# Tuning a nanobody against TonB

The starting design is a 125-residue nanobody that sits against the strands of protein TonB from an unclassified Arsenophonus. All structures and binding effects here are computed, not measured.

Target sequence: MSKLASDDHVGVNNNQQTNQIASSSIAIDGPRALRIQHPDYPDRARKLGKEGYVNVLYDIDENGRVVNLEVVDSSPRGLFEREVKRAMNRWYYEKIPAKGLKKTFLFKIDGSINLS

Starting nanobody: QVQLVESGGGSVQAGGSLRLSCAASGRRASIYDIAWFRQAPGKERENVAVISWVGGSTYYAESVKGRFTISRDNAKNTVYLQMNSLKPEDTAVYYCAAQFLPNPNYNDPSDWDYWGQGTQVTVSS

In silico complex, binder last:
Amino acid sequence: MSKLASDDHVGVNNNQQTNQIASSSIAIDGPRALRIQHPDYPDRARKLGKEGYVNVLYDIDENGRVVNLEVVDSSPRGLFEREVKRAMNRWYYEKIPAKGLKKTFLFKIDGSINLS
Amino acid sequence: QVQLVESGGGSVQAGGSLRLSCAASGRRASIYDIAWFRQAPGKERENVAVISWVGGSTYYAESVKGRFTISRDNAKNTVYLQMNSLKPEDTAVYYCAAQFLPNPNYNDPSDWDYWGQGTQVTVSS
């Protein structure tokens, strides 16, 4: 199995809106995600047919919560970030503090979710 | 967005050394993994070396192990490729590349998000 099978991506459509708990079972270091809600597709983006991505950097605190969440890159700017932040604020991890975690969110209209 | 600028290329006789630099700029450039690729005329672009952001772990293609060393100076946002014992087969355009998410298949150029313009290395026999 390739290490590309990690769950570092979160797609935004019905195919991947279930909880994504450590789908890459070979990841050994750091906290595992225990509960993940996907961002909603923004209504304006869906109606305009806009697709895009959001790259984030974040930490996990001692309570398993996402802290220090920063959008480091996104395209189109200003369209998807709010939904990403709203979803990630509800995420829950093992209570093992970690710094410097990365995720990419891919927003696709056709319902496919691409991990990268 | 990350921008990458290579420098340090040139011509050298076989057995010689060159040091390439990849200056990275842009928001949070220090959190990206950085690689060197090379492309000889008529060949596909191939991975040469990688330095990860986490822990500074390194990877080298078999053809350069023991001769090339990749290193990173985070204060300067610069990655270096020290190339020793150069051979004519090392002649290529060398590119630095950056990726946000780690990818264990380093030799797939489509997985690298940002690219420099390249610097020519020519090794004469």
């Amino acid at each position: 199995m390739s290490k590309l099978a990690s769950d570092d991506h979160v797609g935004v459509n019905n195919n991947q809106q279930t909880n994504q708990i450590a789908s890459s079972s070979i990841a050994i270091d750091g906290p595992r995600a225990l509960r993940i809600q996907h961002p909603d597709y923004p209504d304006r983006a869906r109606k305009l047919g806009k697709e895009g991505y959001v790259n984030v950097l974040y930490d996990i605190d001692e309570n398993g919560r996402v802290v220090n969440l920063e959008v480091v890159d996104s395209s189109p700017r200003g369209l998807f970030e709010r939904e990403v932040k709203r979803a990630m604020n509800r995420w829950y991890y093992e209570k093992i503090p970690a710094k410097g975690l990365k995720k990419t969110f891919l927003f696709k209209i056709d319902g496919s979710i691409n991990l990268s | 967005q990350v921008q990458l600028v290579e420098s340090g290329g040139g011509s050298v006789q076989a057995g010689g050394s060159l040091r390439l630099s990849c200056a990275a700029s842009g928001r949070r450039a220090s959190i990206y993994d950085i690689a060197w690729f090379r492309q000889a005329p008529g060949k596909e672009r191939e991975n040469v070396a990688v330095i990860s952001w986490v822990g500074g772990s390194t990877y080298y293609a078999e053809s350069v192990k023991g001769r090339f060393t990749i290193s990173r100076d985070n204060a300067k946002n610069t990655v270096y490729l020290q190339m020793n014992s150069l051979k004519p087969e090392d002649t290529a355009v060398y590119y630095c590349a950056a990726q946000f998410l780690p990818n264990p298949n380093y030799n797939d150029p489509s997985d690298w998000d940002y690219w420099g313009q390249g610097t020519q290395v020519t090794v004469s026999s």

Numbering is sequential along each chain, not by an antibody scheme.

All three binding loops reach the target. In CDR1, Arg27 and Arg28 form salt bridges with TonB's Glu70, while Ile31 rests on its Leu57, Val72 and Lys102. Trp53 in CDR2 covers target Gly100 and Lys102. In CDR3, Phe100 and Leu101 also meet that lysine, and Tyr114 hydrogen-bonds to target Asp73.

Variant 1. Swapping glycine 26 to valine, leucine 101 to glutamine and tyrosine 114 to phenylalanine reduces predicted binding. Leu101 originally lies against target Asp8, His9 and Lys102 through Thr104, while Gly26 has no lasting contact. The variant cannot be placed reliably, so the cause is unclear, and the start remains the working design.

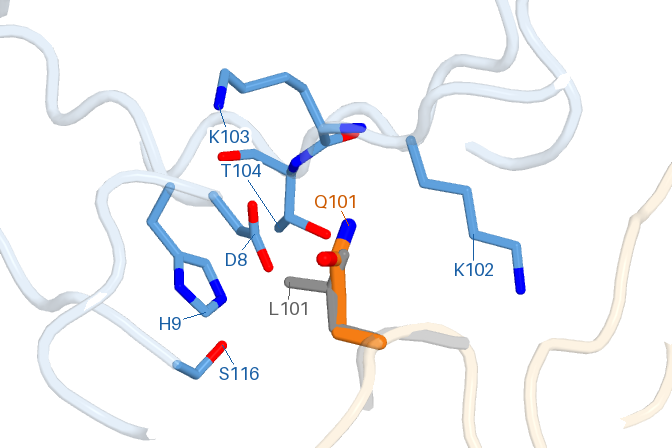
Leucine 101 (gray) to glutamine (orange), overlaid on the earlier pose, with target residues including Asp8, Lys102 and Thr104 in blue. Here and below, any dashes link polar atoms that lie close in one sampled model; the discussion ignores those that don't recur across predictions.

Variant 2. With aspartate 108 to asparagine and tyrosine 114 to phenylalanine, predicted binding is improved. Position 108 in CDR3 loses a negative charge but has no steady contact either way. Phe114 lacks the hydroxyl that bonded to target Asp73 and only grazes it. These contacts do not explain the gain. Both swaps enter the working design.

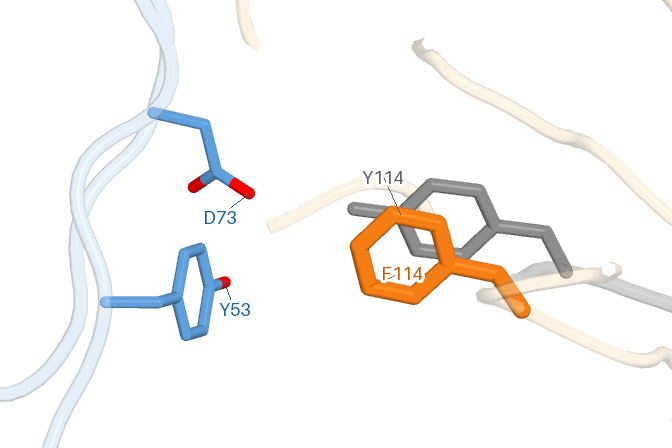
Tyrosine 114 to phenylalanine, beside target Tyr53 and Asp73.

Variant 3. Changing arginine 27 to threonine, isoleucine 31 to valine and leucine 101 to glutamine is predicted to be helpful. Position 27 trades its bonds to target Glu70 and Val71 for a hydrogen bond to the backbone of target Val72. The smaller Val31 loses target Leu57 but keeps Val72 and a backbone bond to Lys102. Gln101 hydrogen-bonds to target Thr104. The pose shifts, and framework Val2 settles against target Asp73. Shorter CDR1 side chains may let the loop seat better. All three swaps carry forward.

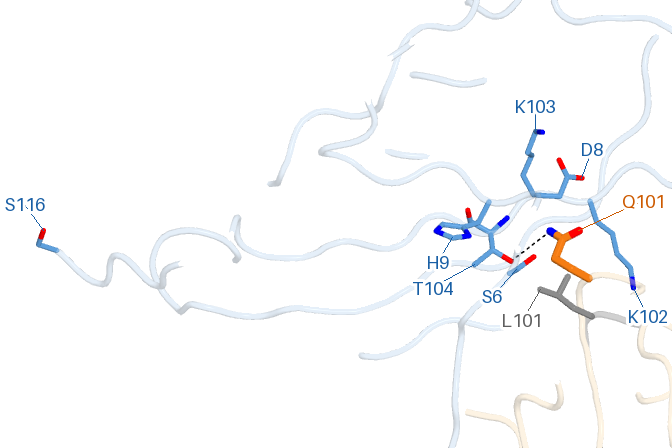
Leucine 101 to glutamine, near target Asp8, Lys102 and Thr104.

Variant 4. Threonine 27 to serine with phenylalanine 100 to tyrosine sharply reduces predicted binding. In the working design, Phe100 nestles among target Asn55, Val56, Val72 and Lys102. An added hydroxyl may not fit there, but no dependable pose emerges, and position 27 also loses a methyl group.

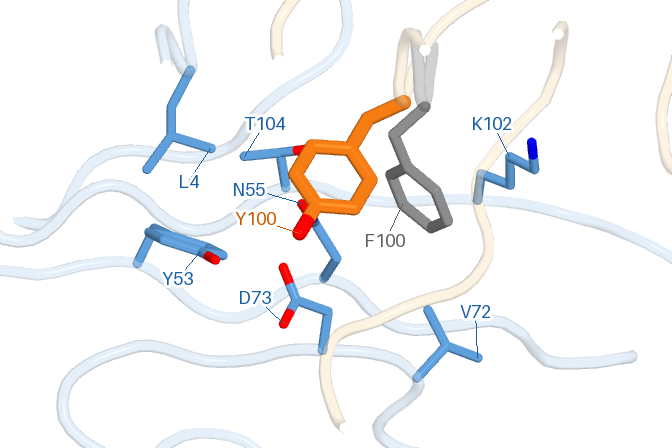
Phenylalanine 100 to tyrosine, overlaid on the earlier pose near target Asn55, Val72 and Lys102.

Variant 5. Glycine 26 to leucine plus aspartate 113 to glutamate is predicted to be very harmful. Gly26 skims target Val72 and Asp73, and Asp113 in CDR3 bonds backbone to backbone with target Lys3. The variant's placement is uncertain. Glycine may allow a loop shape that leucine resists.

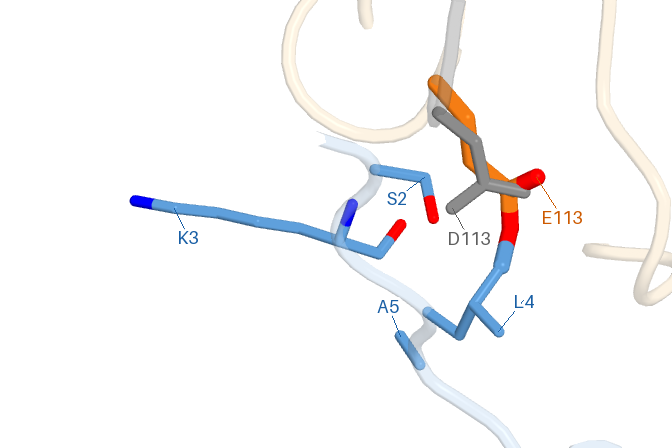
Aspartate 113 to glutamate, beside target Ser2 through Ala5.

Variant 6. After tryptophan 53 to aspartate and glutamine 101 to leucine, predicted binding is essentially unchanged. Asp53 replaces the ring's packing against target Leu57, Gly100 and Lys102 with a salt bridge to that lysine. Leu101 exchanges the bond to target Thr104 for contact with Asp8, His9 and Lys102. The trades may cancel, and neither is kept.

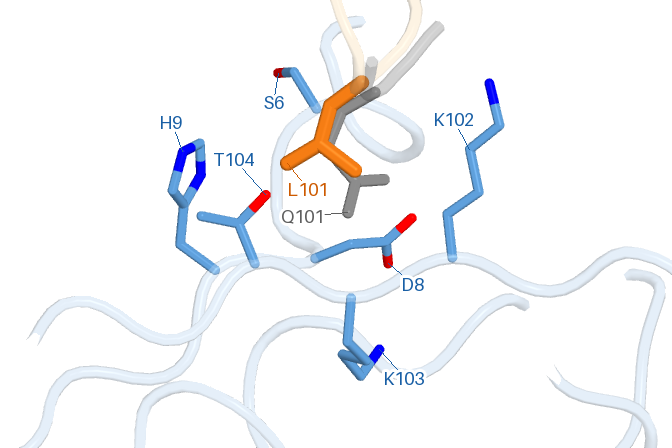
Glutamine 101 to leucine, near target Asp8, His9 and Lys102.

Variant 7. Swapping tyrosine 32 to leucine and tryptophan 53 to histidine greatly reduces predicted binding. Tyr32 in CDR1 lightly brushes target Asn55, Val72, Asp73 and Lys102, and Trp53 offers a broad face to the same lysine. Shrinking both may remove support, though there is no trustworthy pose to inspect.

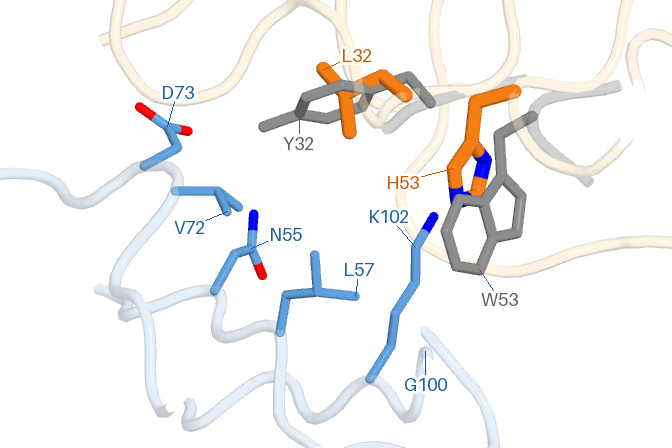
Tryptophan 53 to histidine and tyrosine 32 to leucine, overlaid on the earlier pose near target Leu57, Val72 and Lys102.

Variant 8. Glycine 26 to isoleucine with tyrosine 32 to phenylalanine is predicted to be strongly harmful. Both original residues make only glancing contact around target Val72 and Asp73, yet the variant finds no clear position. The branched side chain or missing hydroxyl could disturb CDR1's shape.

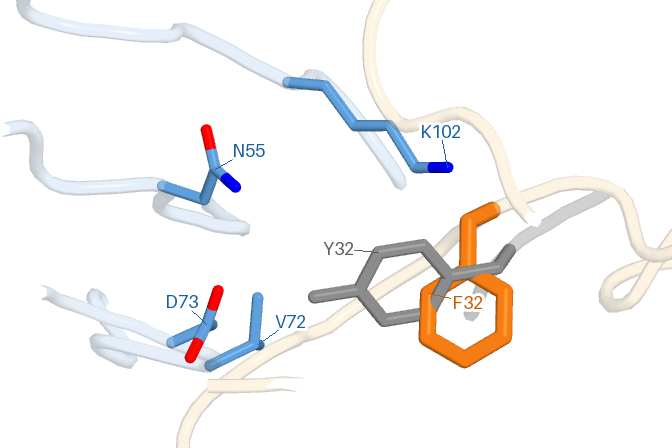
Tyrosine 32 to phenylalanine, overlaid on the earlier pose near target Asn55 and Asp73.

Variant 9. With arginine 28 to serine, phenylalanine 100 to leucine and aspartate 113 to glutamate, predicted binding is severely reduced. Serine cannot replace Arg28's salt bridge to target Glu70, and leucine lacks Phe100's flat ring. Either could matter, but the new pose is unresolved.

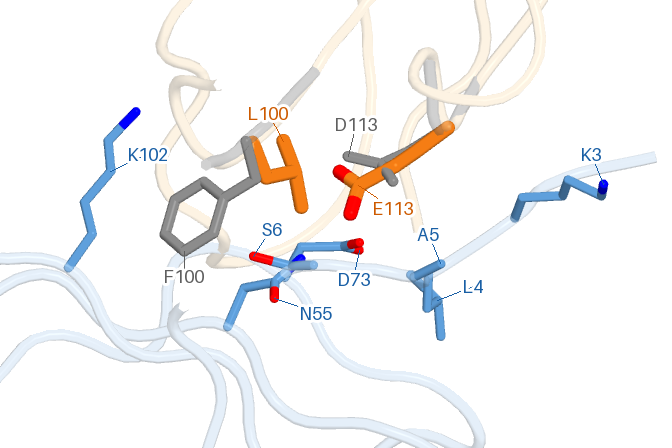
Phenylalanine 100 to leucine and aspartate 113 to glutamate, overlaid on the earlier pose near target Lys3, Asn55 and Lys102.

Variant 10. Tryptophan 53 to tyrosine and aspartate 113 to glutamine together reduce predicted binding. The tyrosine still lies on target Lys102 and hydrogen-bonds to the backbone of Gly100, but misses Leu57. Gln113 loses the backbone link to target Lys3. The new bond apparently does not repay these losses.

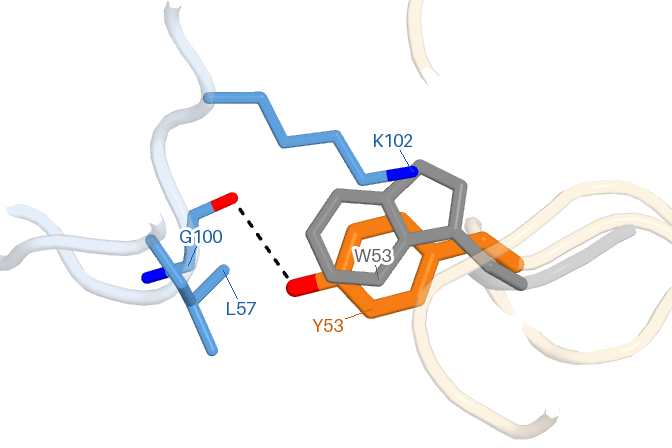
Tryptophan 53 to tyrosine near target Leu57, Gly100 and Lys102, with the old binder overlaid on the new pose.

Variant 11. Changing valine 31 to aspartate and phenylalanine 100 to glutamine is predicted to be very harmful. Both original side chains press against target Val72. Polar replacements are costly to bury against a nonpolar surface, which may be why no convincing pose appears.

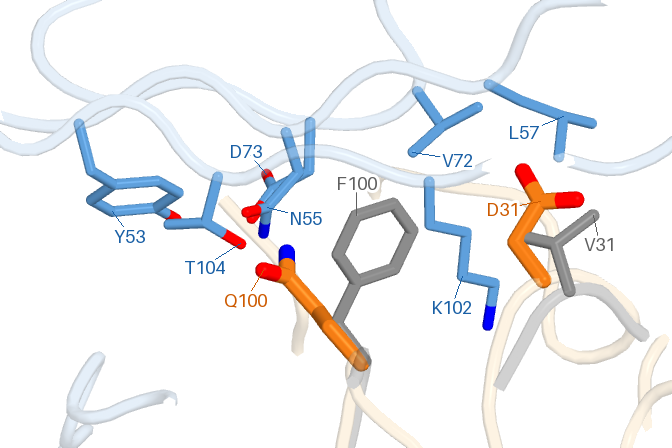
Phenylalanine 100 to glutamine and valine 31 to aspartate, overlaid on the earlier pose near target Val72 and Lys102.

Variant 12. Threonine 27 to arginine plus proline 104 to tyrosine leaves predicted binding much reduced. Thr27 bonds to the backbone of target Val72, while Pro104 has no steady contact at this stage. The variant cannot be placed with confidence. Since the start accommodates Arg27, losing proline's stiffness in CDR3 may contribute.

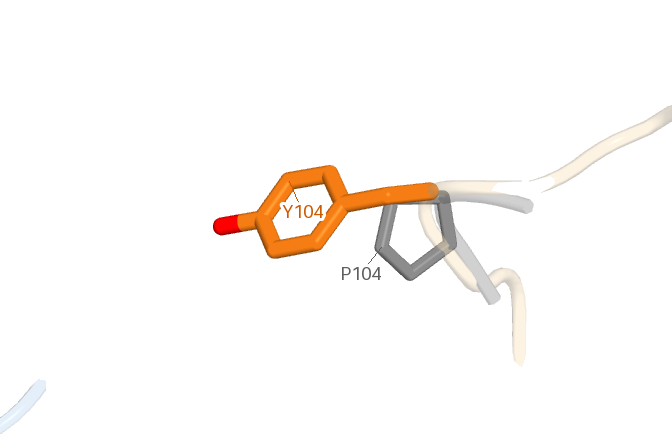
Proline 104 to tyrosine, overlaid on the earlier pose, with no target residue close enough to draw.

Variant 13. Swapping arginine 28 to lysine and valine 31 to methionine reduces predicted binding by a wide margin. Lys28 keeps the salt bridge to target Glu70 and adds contact with Val72. Met31 retains valine's contacts and reaches target Leu57. Nothing in these contacts accounts for the drop.

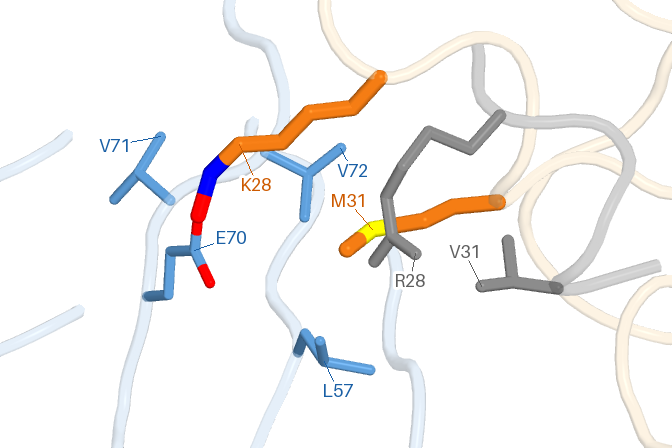
Valine 31 to methionine and arginine 28 to lysine, beside target Leu57, Glu70 and Val72.

Variant 14. Glutamine 101 to leucine with phenylalanine 114 to tyrosine is predicted to be harmless, with no clear gain. In a shifted pose, Leu101 meets target Ser24 and Lys102 instead of bonding to Thr104. Tyr114 trades packing against target Ser2 for hydrogen bonds to Asn55 and Asp73. The working design stays as it is.

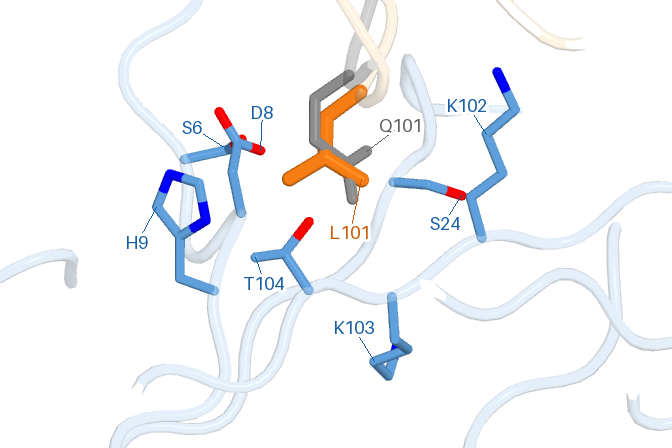
Glutamine 101 to leucine, near target Ser24, Lys102 and Thr104.

Variant 15. Isoleucine 34 to methionine plus glutamine 101 to leucine improves predicted binding. Leu101 gives up a hydrogen bond but lies along target Asp8, Lys102, Lys103 and Thr104, where the lysines' hydrocarbon stems may suit it. Position 34 in CDR1 has no steady contact before or after, so any effect there is probably indirect. Leu101 brings no net gain in variants 6 and 14, so it cannot take sole credit. Both swaps are kept.

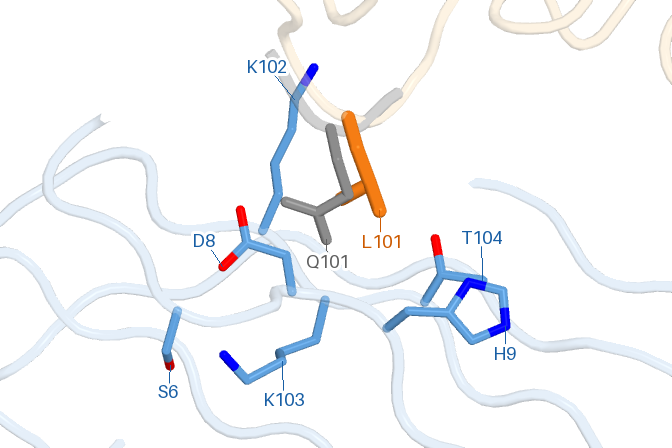
Glutamine 101 to leucine, beside target Asp8 and Lys102 through Thr104.

Variant 16. Changing phenylalanine 100 to leucine, leucine 101 to alanine and phenylalanine 114 to asparagine is predicted to be highly harmful. Phe114 only grazes target Tyr53 and Asp73, but the other two supply much of CDR3's packing. Losing so much nonpolar surface plausibly explains the lack of a reliable pose.

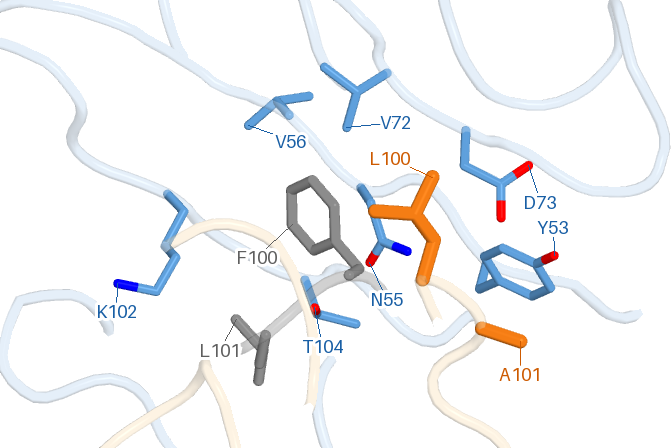
Phenylalanine 100 to leucine and leucine 101 to alanine, near target Asn55, Val72 and Lys102.

Variant 17. With glycine 26 to tyrosine and tryptophan 53 to tyrosine, predicted binding is reduced. Despite its size, Tyr26 merely brushes target Val72 and Asp73. The smaller ring at 53 keeps target Lys102 but loses Leu57 and Gly100, suggesting again that tryptophan's breadth is useful.

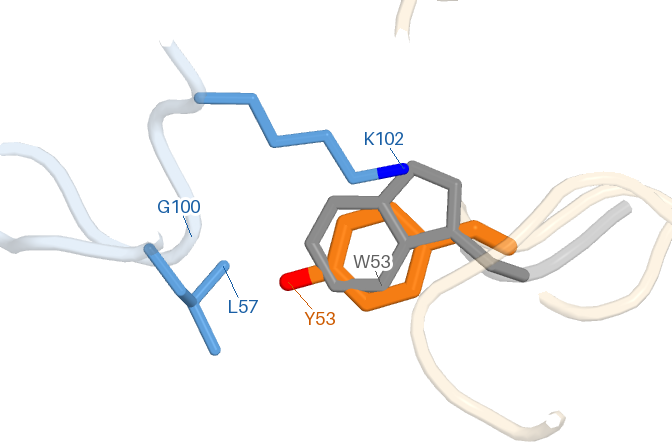
Tryptophan 53 to tyrosine, beside target Leu57, Gly100 and Lys102.

Variant 18. Asparagine 103 to serine with phenylalanine 114 to tyrosine is predicted to be harmful. Binder position 103 in CDR3 has no lasting contact in either form. Tyr114 gains hydrogen bonds to target Tyr53 and Asp73, but the pose shifts and Leu101 loses target Lys103, which may outweigh them.

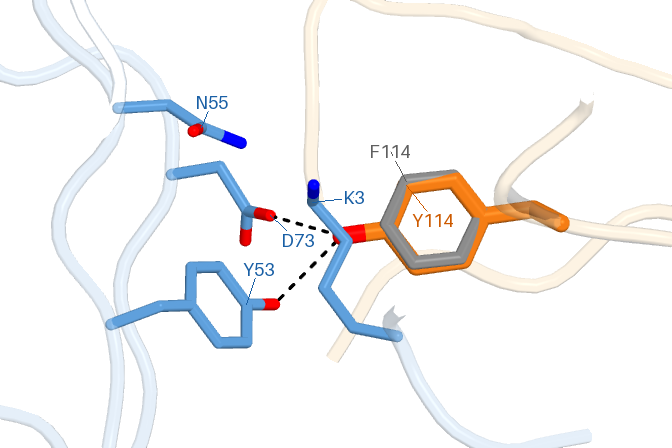
Phenylalanine 114 to tyrosine near target Tyr53 and Asp73, with the old binder overlaid on the new pose.

The best design overall is variant 15, which differs from the start by Thr27, Val31, Met34, Asn108 and Phe114. Its predicted binding is greatly improved, and its modelled interface is moderately confident.

Final nanobody: QVQLVESGGGSVQAGGSLRLSCAASGTRASVYDMAWFRQAPGKERENVAVISWVGGSTYYAESVKGRFTISRDNAKNTVYLQMNSLKPEDTAVYYCAAQFLPNPNYNNPSDWDFWGQGTQVTVSS

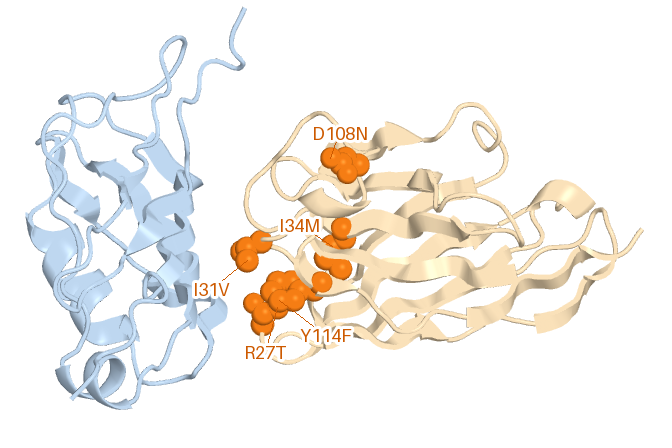
The final complex, with TonB pale blue, the nanobody pale orange and side chains that differ from the start as orange spheres.

The predictions favor a binder that covers TonB's Leu57, Val72 and Lys102 with nonpolar side chains: a compact valine at 31, a broad tryptophan at 53, phenylalanine at 100 and leucine at 101, where glutamine is also workable. The backbones of Val31 and Phe100 hydrogen-bond to that same lysine. Around this core, Arg28 pairs with target Glu70, Thr27 bonds to the backbone of target Val72, and Val2 and Pro104 rest on target Asp73 and Lys3 respectively.

The predictions disfavor variants that replace the binder's Phe100, Arg28, Tyr32 or Asp113, enlarge Gly26, or put aspartate or methionine at 31. Smaller rings at 53 also fare poorly, and tyrosine's extra hydrogen bonds at 114 bring no predicted gain. Every variant combines swaps, so each of these preferences is an inference from the pattern.